Q: The target is 7-methyl-GTP pyrophosphatase from Photobacterium profundum.

Target sequence: MTQPLLLASTSPFRKVLLDKFQYPFETANPNTDESSFSGESAEALVQRLAEQKAKACGNNYPEHLIIGSDQVCVINGKIIGKPHTVENACLQLKAASGQIVTFYTGLCLYNAKTGQSDVICEPFHVHFRQLTEQEIERYIEREMPLYCAGSFMCEGLGIALFNKLEGRDPNTLIGLPLIALREMLEKQGISIL

Starting minibinder: SLLRLLERLIVRSQPVIEYLERRLARLERSGRDPREAWRVRARLEYLRYFHAEVTEEYEQVKAQQ

The predicted pose of the binder on its target:
Amino acid sequence: MTQPLLLASTSPFRKVLLDKFQYPFETANPNTDESSFSGESAEALVQRLAEQKAKACGNNYPEHLIIGSDQVCVINGKIIGKPHTVENACLQLKAASGQIVTFYTGLCLYNAKTGQSDVICEPFHVHFRQLTEQEIERYIEREMPLYCAGSFMCEGLGIALFNKLEGRDPNTLIGLPLIALREMLEKQGISIL
Amino acid sequence: SLLRLLERLIVRSQPVIEYLERRLARLERSGRDPREAWRVRARLEYLRYFHAEVTEEYEQVKAQQ
Repeated sequence: MTQPLLLASTSPFRKVLLDKFQYPFETANPNTDESSFSGESAEALVQRLAEQKAKACGNNYPEHLIIGSDQVCVINGKIIGKPHTVENACLQLKAASGQIVTFYTGLCLYNAKTGQSDVICEPFHVHFRQLTEQEIERYIEREMPLYCAGSFMCEGLGIALFNKLEGRDPNTLIGLPLIALREMLEKQGISIL
Repeated sequence: SLLRLLERLIVRSQPVIEYLERRLARLERSGRDPREAWRVRARLEYLRYFHAEVTEEYEQVKAQQ
């Protein structure tokens, strides 16, 4: 008897990604505090938050395998959030221009029935080409990336910003490490194929 | 300038939102393509968020002029 699957996220991007498995799942809002601790590395932060989100849904979904995830964008050693304004989006893309932007994505599969928790951090490196101010403005006009940390999305027009994408899984960059998740699900007795 | 960029963003996003609202209504009435309805809904929710944030930023920047 196969345990039901829950995505502990309200992110529409993560829901679309998980739909690629064509495997039934429910969603729930984990309602967790996403604050960092003093001195906490990007890797430690995303693993801790991914696990907290998954476990936060455990009491309401005690028979489920629960997926939690969290992601941060890092430029020059600084965690970079969502821009919130067009002006900040321009500034973030100017800072990314000619640099390597790294996304750290935490992934947790929590078995609420057994209490077992499997947690990883998967990096993805985005090598930006040199961008002019005009290119940055035109990208913002067409992609409208205010919801995205770092002010870009790799799917669609975002591909025009890069020299190279370097990582295991392009879905990790978007927000959910699917190759790693398939491996975790296999360990819990769920085969996607 | 920033103010001109913000104006362009507001003007260009509004008709896309209106188009997607009509498309979503049609998809939901028919019920024949739930994946496409979900994708359109996700895009529409994001564009509404974007348009609202840009409009607020525009008003704040304009008031400082």

A: All structures and outcomes here come from comparing computed predictions, not from measurements.

Q: What does L5F do in the first round?

A: Binder Leu5, in helix 1, rests against the target's Val86, Glu137 and Glu141. With phenylalanine, predicted binding is stronger, and this becomes the parent sequence. The ring keeps Val86 and Glu137 and reaches target Ile140 in place of Glu141, probably filling a nonpolar patch more fully.

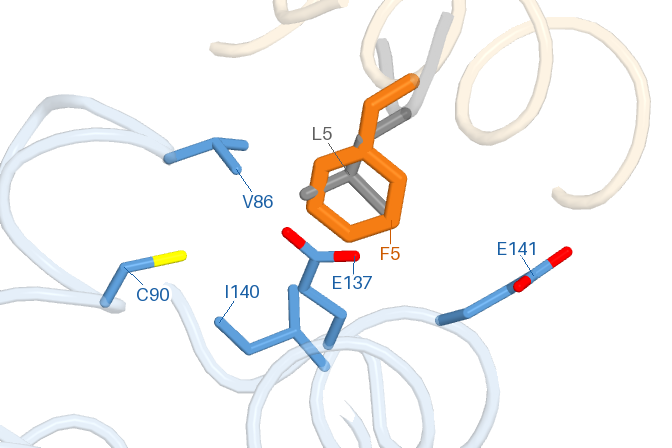
L5F beside target Val86, Glu137, Ile140 and Glu141, with the old side chain gray, the new one orange and target residues blue. Only one of the repeated predictions is pictured each time, with dashes for its possible hydrogen bonds; the description keeps to bonds found in a majority of the models.

Q: What about Y46I, in helix 2?

A: Tyr46 touches target Phe13, Met144, Pro145, Tyr147 and Met153, and hydrogen-bonds to the Met144 backbone. The substitution ranks worse. Isoleucine loses Met144, Pro145 and the hydrogen bond, suggesting that this site suits a long ring with a polar tip.

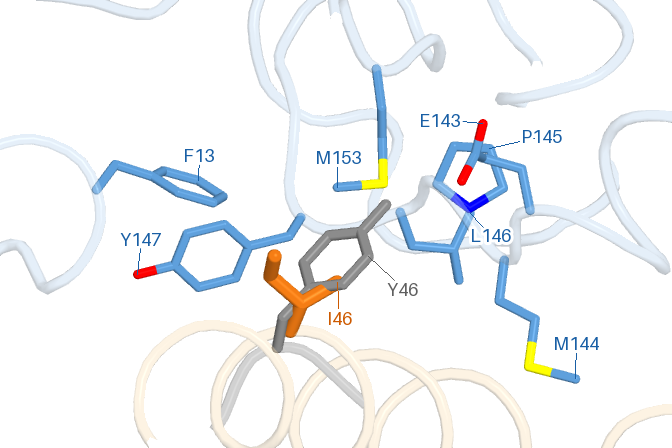
Y46I among target Phe13, Met144, Tyr147 and Met153.

Q: And R8G?

A: Arg8, in helix 1, forms a salt bridge with target Glu141. Glycine is predicted to diminish binding. It makes no lasting contact, so the lost charge pair is a likely cause, and glycine may also loosen the helix.

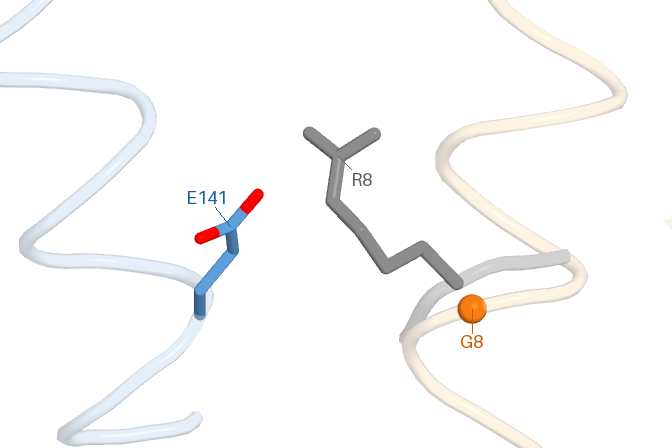
R8G near target Glu141.

Q: How do R12Y, E45I and Y49K fare together?

A: In helix 1, Arg12 pairs with target Glu141. In helix 2, Glu45 grazes target Pro12, and Tyr49 lies against target Leu146 and Tyr147. Predicted binding is far weaker. Tyr12 touches Glu141 without a salt bridge, Ile45 has no stable partner, and Lys49 keeps only Tyr147. Both charge pairing and nonpolar packing seem to suffer, but no single substitution can be blamed.

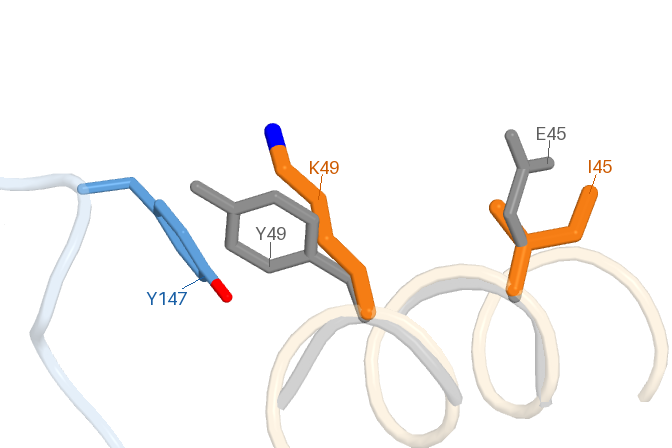
Y49K and E45I with target Tyr147, the old binder overlaid on the new pose.

Q: What happens with Y49W, E53A and E57Q?

A: All lie in helix 2. Tyr49 contacts target Leu146 and Tyr147, while Glu53 brushes target His84 and Leu146. Glu57 sits against target Thr85 and Val86 and hydrogen-bonds to the backbone of Val86 and Glu87. The combination ranks far worse. The binder cannot be placed reliably, so there are no new contacts to interpret.

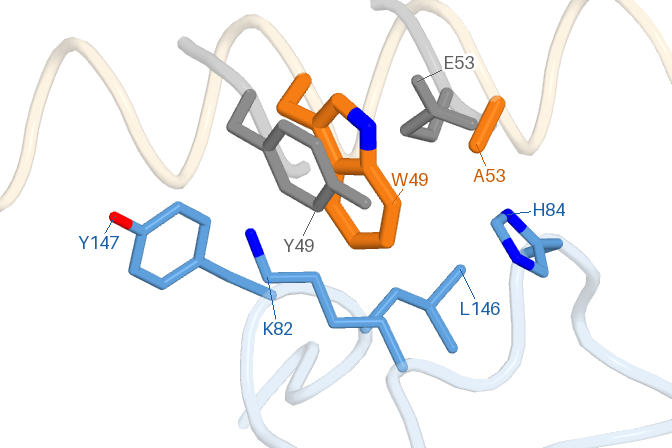
Y49W and E53A near target Lys82, His84, Leu146 and Tyr147.

Q: And the round with R12K, V16I and E36A?

A: Arg12 has its salt bridge to target Glu141, whereas Val16 in helix 1 and Glu36 in helix 2 make no persistent contact. This set is predicted to boost binding, and all three enter the parent sequence. Lys12 keeps the bridge here and adds target Met144, while Ile16 and Ala36 remain without steady partners. Elsewhere, binder Glu45 gains a hydrogen bond to target Tyr147. These additions may help, though the credit cannot be divided among the substitutions.

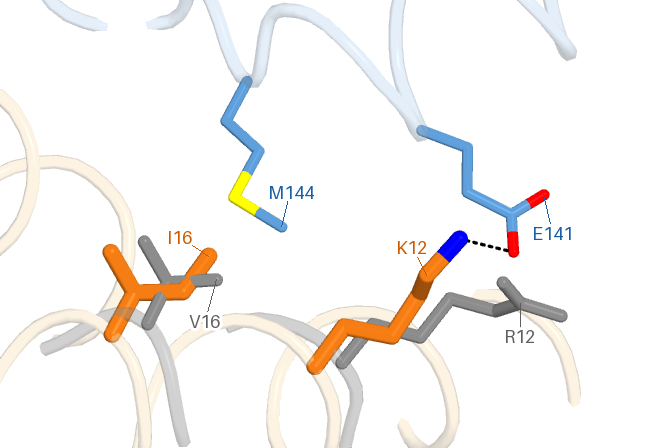
R12K and V16I with target Glu141 and Met144.

Q: What does Y49W do alone?

A: Tyr49 now touches target Lys82, Leu146 and Tyr147. Predicted binding is much weaker with tryptophan. It retains only Leu146, and the binder shifts, perhaps because the double ring is too broad for the space tyrosine occupies.

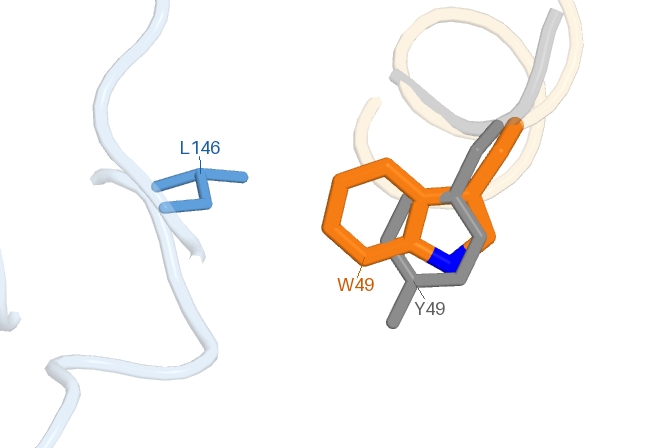
Y49W by target Leu146, the old binder overlaid on the new pose.

Q: How about W38K?

A: Trp38, in helix 2, lies against target Lys15, Asp19 and Phe25. Lysine ranks far worse. It finds no stable contact, and binder Arg35 loses its salt bridge to target Asp19. A positive charge near the target's Lys15 is plausibly a poor replacement for a nonpolar surface.

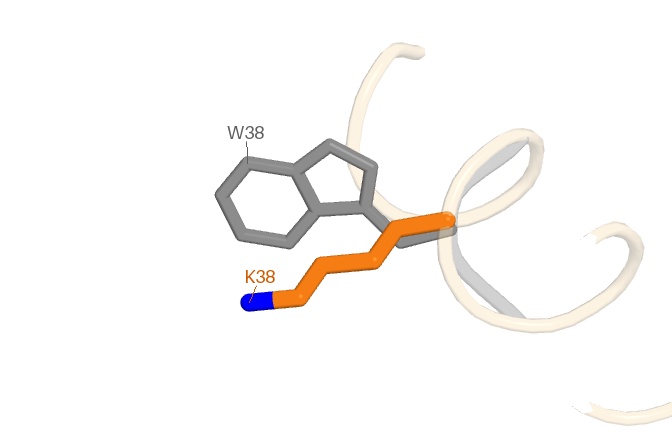
W38K, the old binder overlaid on the new pose, with no target residue close enough to draw.

Q: What comes of E45R?

A: Glu45 contacts target Pro12 and Tyr147, hydrogen-bonding to the latter. Reversing the charge is predicted to diminish binding sharply. Arginine only skims target Thr10 and Pro12. Unlike glutamate, its side chain cannot accept a hydrogen bond from tyrosine, which may account for part of the loss.

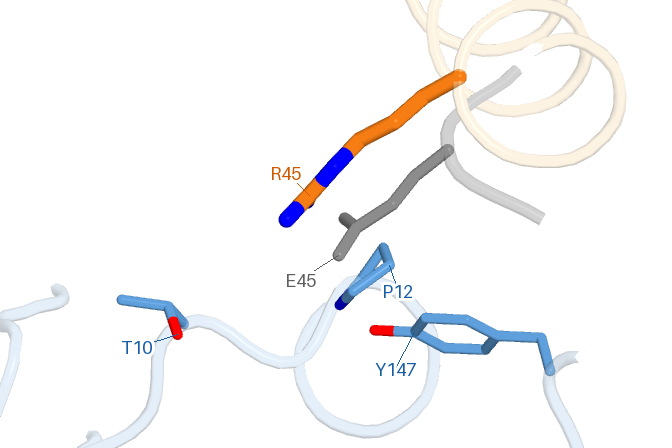
E45R near target Thr10, Pro12 and Tyr147.

Q: And Y49R?

A: This replaces the ring lying against target Lys82, Leu146 and Tyr147. The design ranks far worse. Arginine holds only Tyr147, and binder Ser13 loses target Met144. A flexible, charged chain probably covers Leu146 poorly and may be repelled by Lys82.

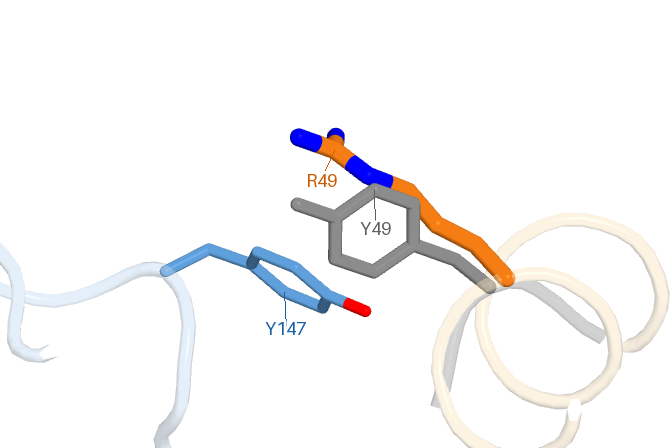
Y49R by target Tyr147, the old binder overlaid on the new pose.

Q: What is the effect of W38Y?

A: A smaller aromatic takes over from the tryptophan on target Lys15, Asp19 and Phe25. Predicted binding is weaker. Tyrosine meets target Pro12, Lys15 and Val16, while binder Arg35 again loses its bridge to Asp19. Giving up Asp19 may cost more than the new contacts return.

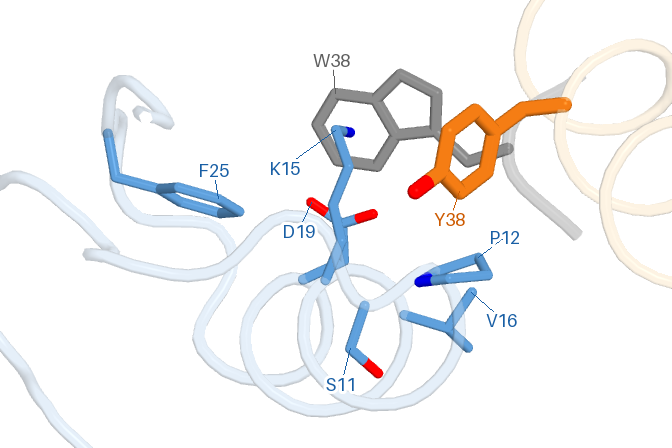
W38Y among target Pro12, Lys15, Val16, Asp19 and Phe25.

Q: How does F50R compare with the parent sequence?

A: Phe50, in helix 2, covers target Met144 and Leu146. Arginine ranks far worse. It keeps Met144 and hydrogen-bonds to the backbone of target Glu141, but Leu146 is lost, the binder moves, and binder Arg8 loses its salt bridge. This greasy patch appears to need a nonpolar partner.

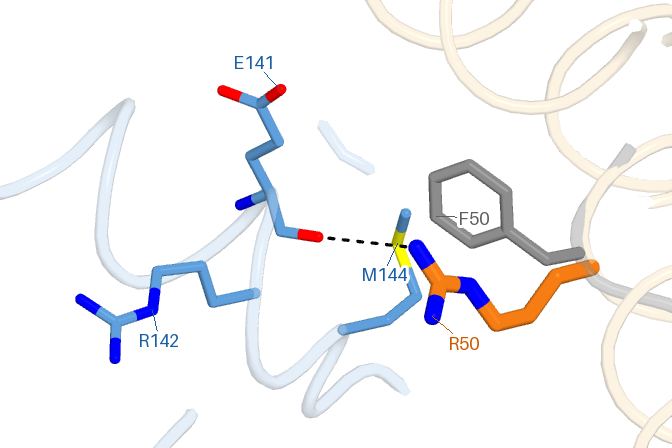
F50R near target Glu141, Arg142 and Met144, the old binder overlaid on the new pose.

Q: What about W38L?

A: Trp38 still sits on target Lys15, Asp19 and Phe25. Leucine ranks slightly better and joins the parent sequence. It keeps Lys15 and Asp19 and trades Phe25 for target Val16, while binder Arg35 gains target Gln22. A compact nonpolar side chain may fit here while leaving Arg35 well placed, though the margin is small.

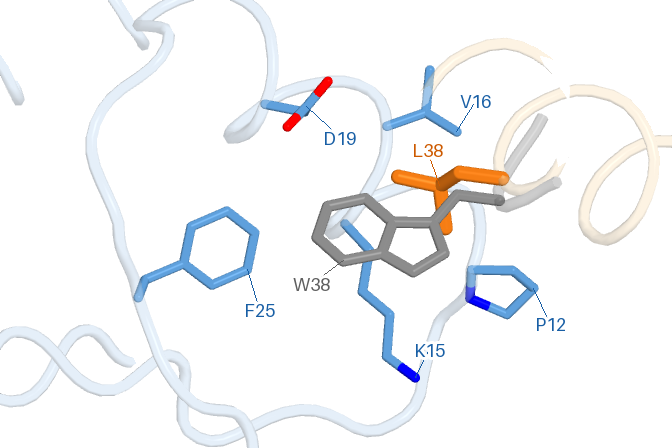
W38L among target Lys15, Val16, Asp19 and Phe25.

Q: What do K12R, L38M and E53M do together?

A: Lys12 now touches only target Met144, Leu38 contacts target Lys15, Val16 and Asp19, and Glu53 grazes target His84 and Leu146. The trio is predicted to diminish binding. Arg12 exchanges Met144 for a salt bridge with target Glu141, Met38 loses Lys15, and Met53 settles against His84. Binder Arg35 also loses packing with target Asp19 and Gln22, which may contribute, but the individual effects cannot be separated.

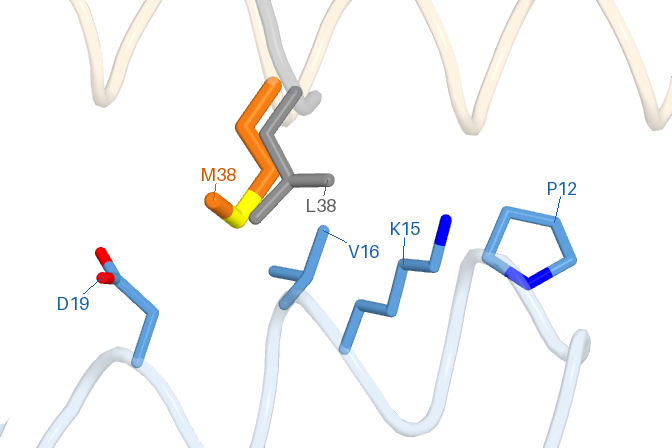
L38M near target Pro12, Lys15, Val16 and Asp19.

Q: And Y49W, now that the parent sequence carries Leu38?

A: Tyr49 has the same target neighbours, Lys82, Leu146 and Tyr147. Predicted binding is again far weaker. Tryptophan keeps Leu146 and Tyr147 this time, but the binder shifts and its Arg8 loses the bridge to target Glu141. The larger ring seems to fit only by displacing the binder.

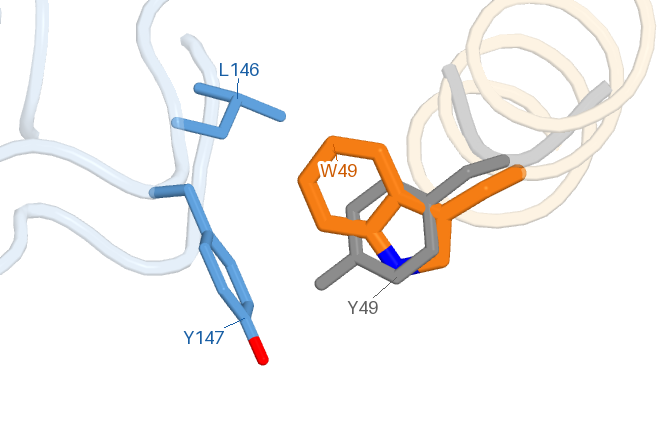
Y49W by target Leu146 and Tyr147, the old binder overlaid on the new pose.

Q: How does K12W fare?

A: Lys12 lies against target Met144. Tryptophan ranks far worse, and the prediction offers no trustworthy placement of the binder. Excess bulk is a possible cause, but there are no contacts to confirm it.

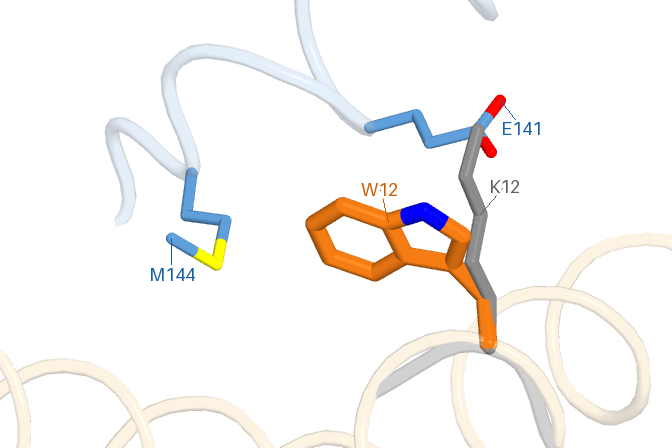
K12W near target Glu141 and Met144, the old binder overlaid on the new pose.

Q: What about combining L47M, Y49W and E57Q?

A: Leu47, in helix 2, touches target Met144. Tyr49 meets target Lys82, Leu146 and Tyr147, and Glu57 hydrogen-bonds to the target backbone at Val86 and Glu87. Predicted binding is much weaker, and the binder's position is uncertain. Y49W alone is very costly in this parent sequence and could be explanation enough, so the effects of the other two remain unknown.

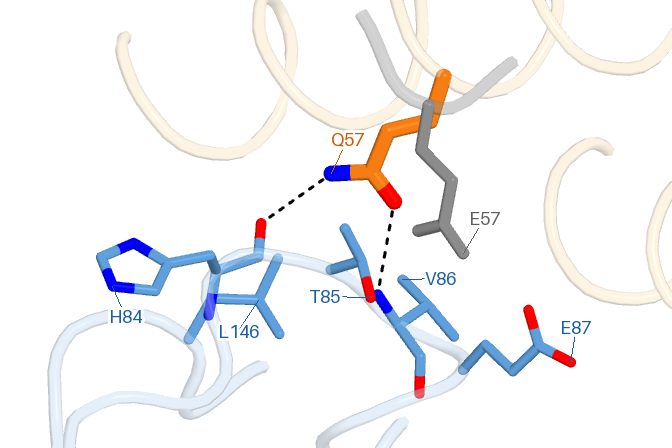
E57Q near target Thr85, Val86 and Glu87.

Q: And I16F?

A: Ile16, in helix 1, only brushes target Met144. Phenylalanine is predicted to diminish binding greatly. It makes fuller contact with Met144, yet binder Arg39 loses target Val16 and binder Glu45 loses its hydrogen bond to target Tyr147. The added bulk may disturb how helix 2 sits.

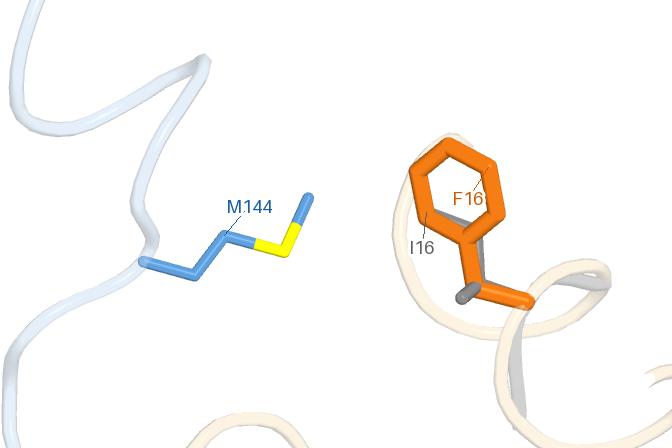
I16F beside target Met144.

Q: Which design ranks best overall?

A: The one carrying L5F, R12K, V16I, E36A and W38L. It ranks far better than the start, and its interface is predicted with confidence.

Final sequence: SLLRFLERLIVKSQPIIEYLERRLARLERSGRDPRAALRVRARLEYLRYFHAEVTEEYEQVKAQQ

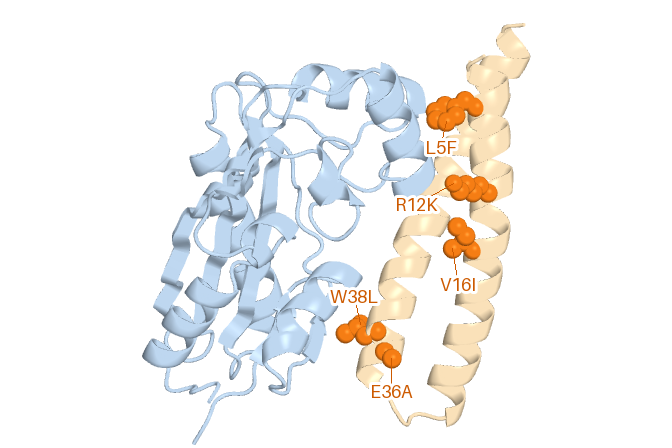
The final complex, with the target pale blue, the binder pale orange and side chains that differ from the start as orange spheres.

Q: What does this target want from a binder?

A: The predictions favor single aromatic rings on helix 2, facing the target loop around Met144, Leu146 and Tyr147. Binder Tyr46 combines packing with backbone hydrogen bonds, while Tyr49 and Phe50 cover Leu146. Nearby, binder Glu45 supplies a hydrogen-bond acceptor for target Tyr147.

On helix 1, they favor Phe5 against target Val86 and Arg8 paired with target Glu141. Binder Lys12 rests on target Met144, although its benefit is seen only in combination.

At binder position 38, leucine has a slight edge against target Lys15, Val16 and Asp19, with binder Arg35 bridging to Asp19. Binder Glu57 holds the target backbone at Val86 and Glu87 despite the like charge of Glu87, but it is never changed alone.

The predictions argue against positive charges at binder positions 38, 45, 49 and 50, against trimming Arg8 or Tyr46, and against extra bulk in the form of tryptophan at 12 or 49 or phenylalanine at 16.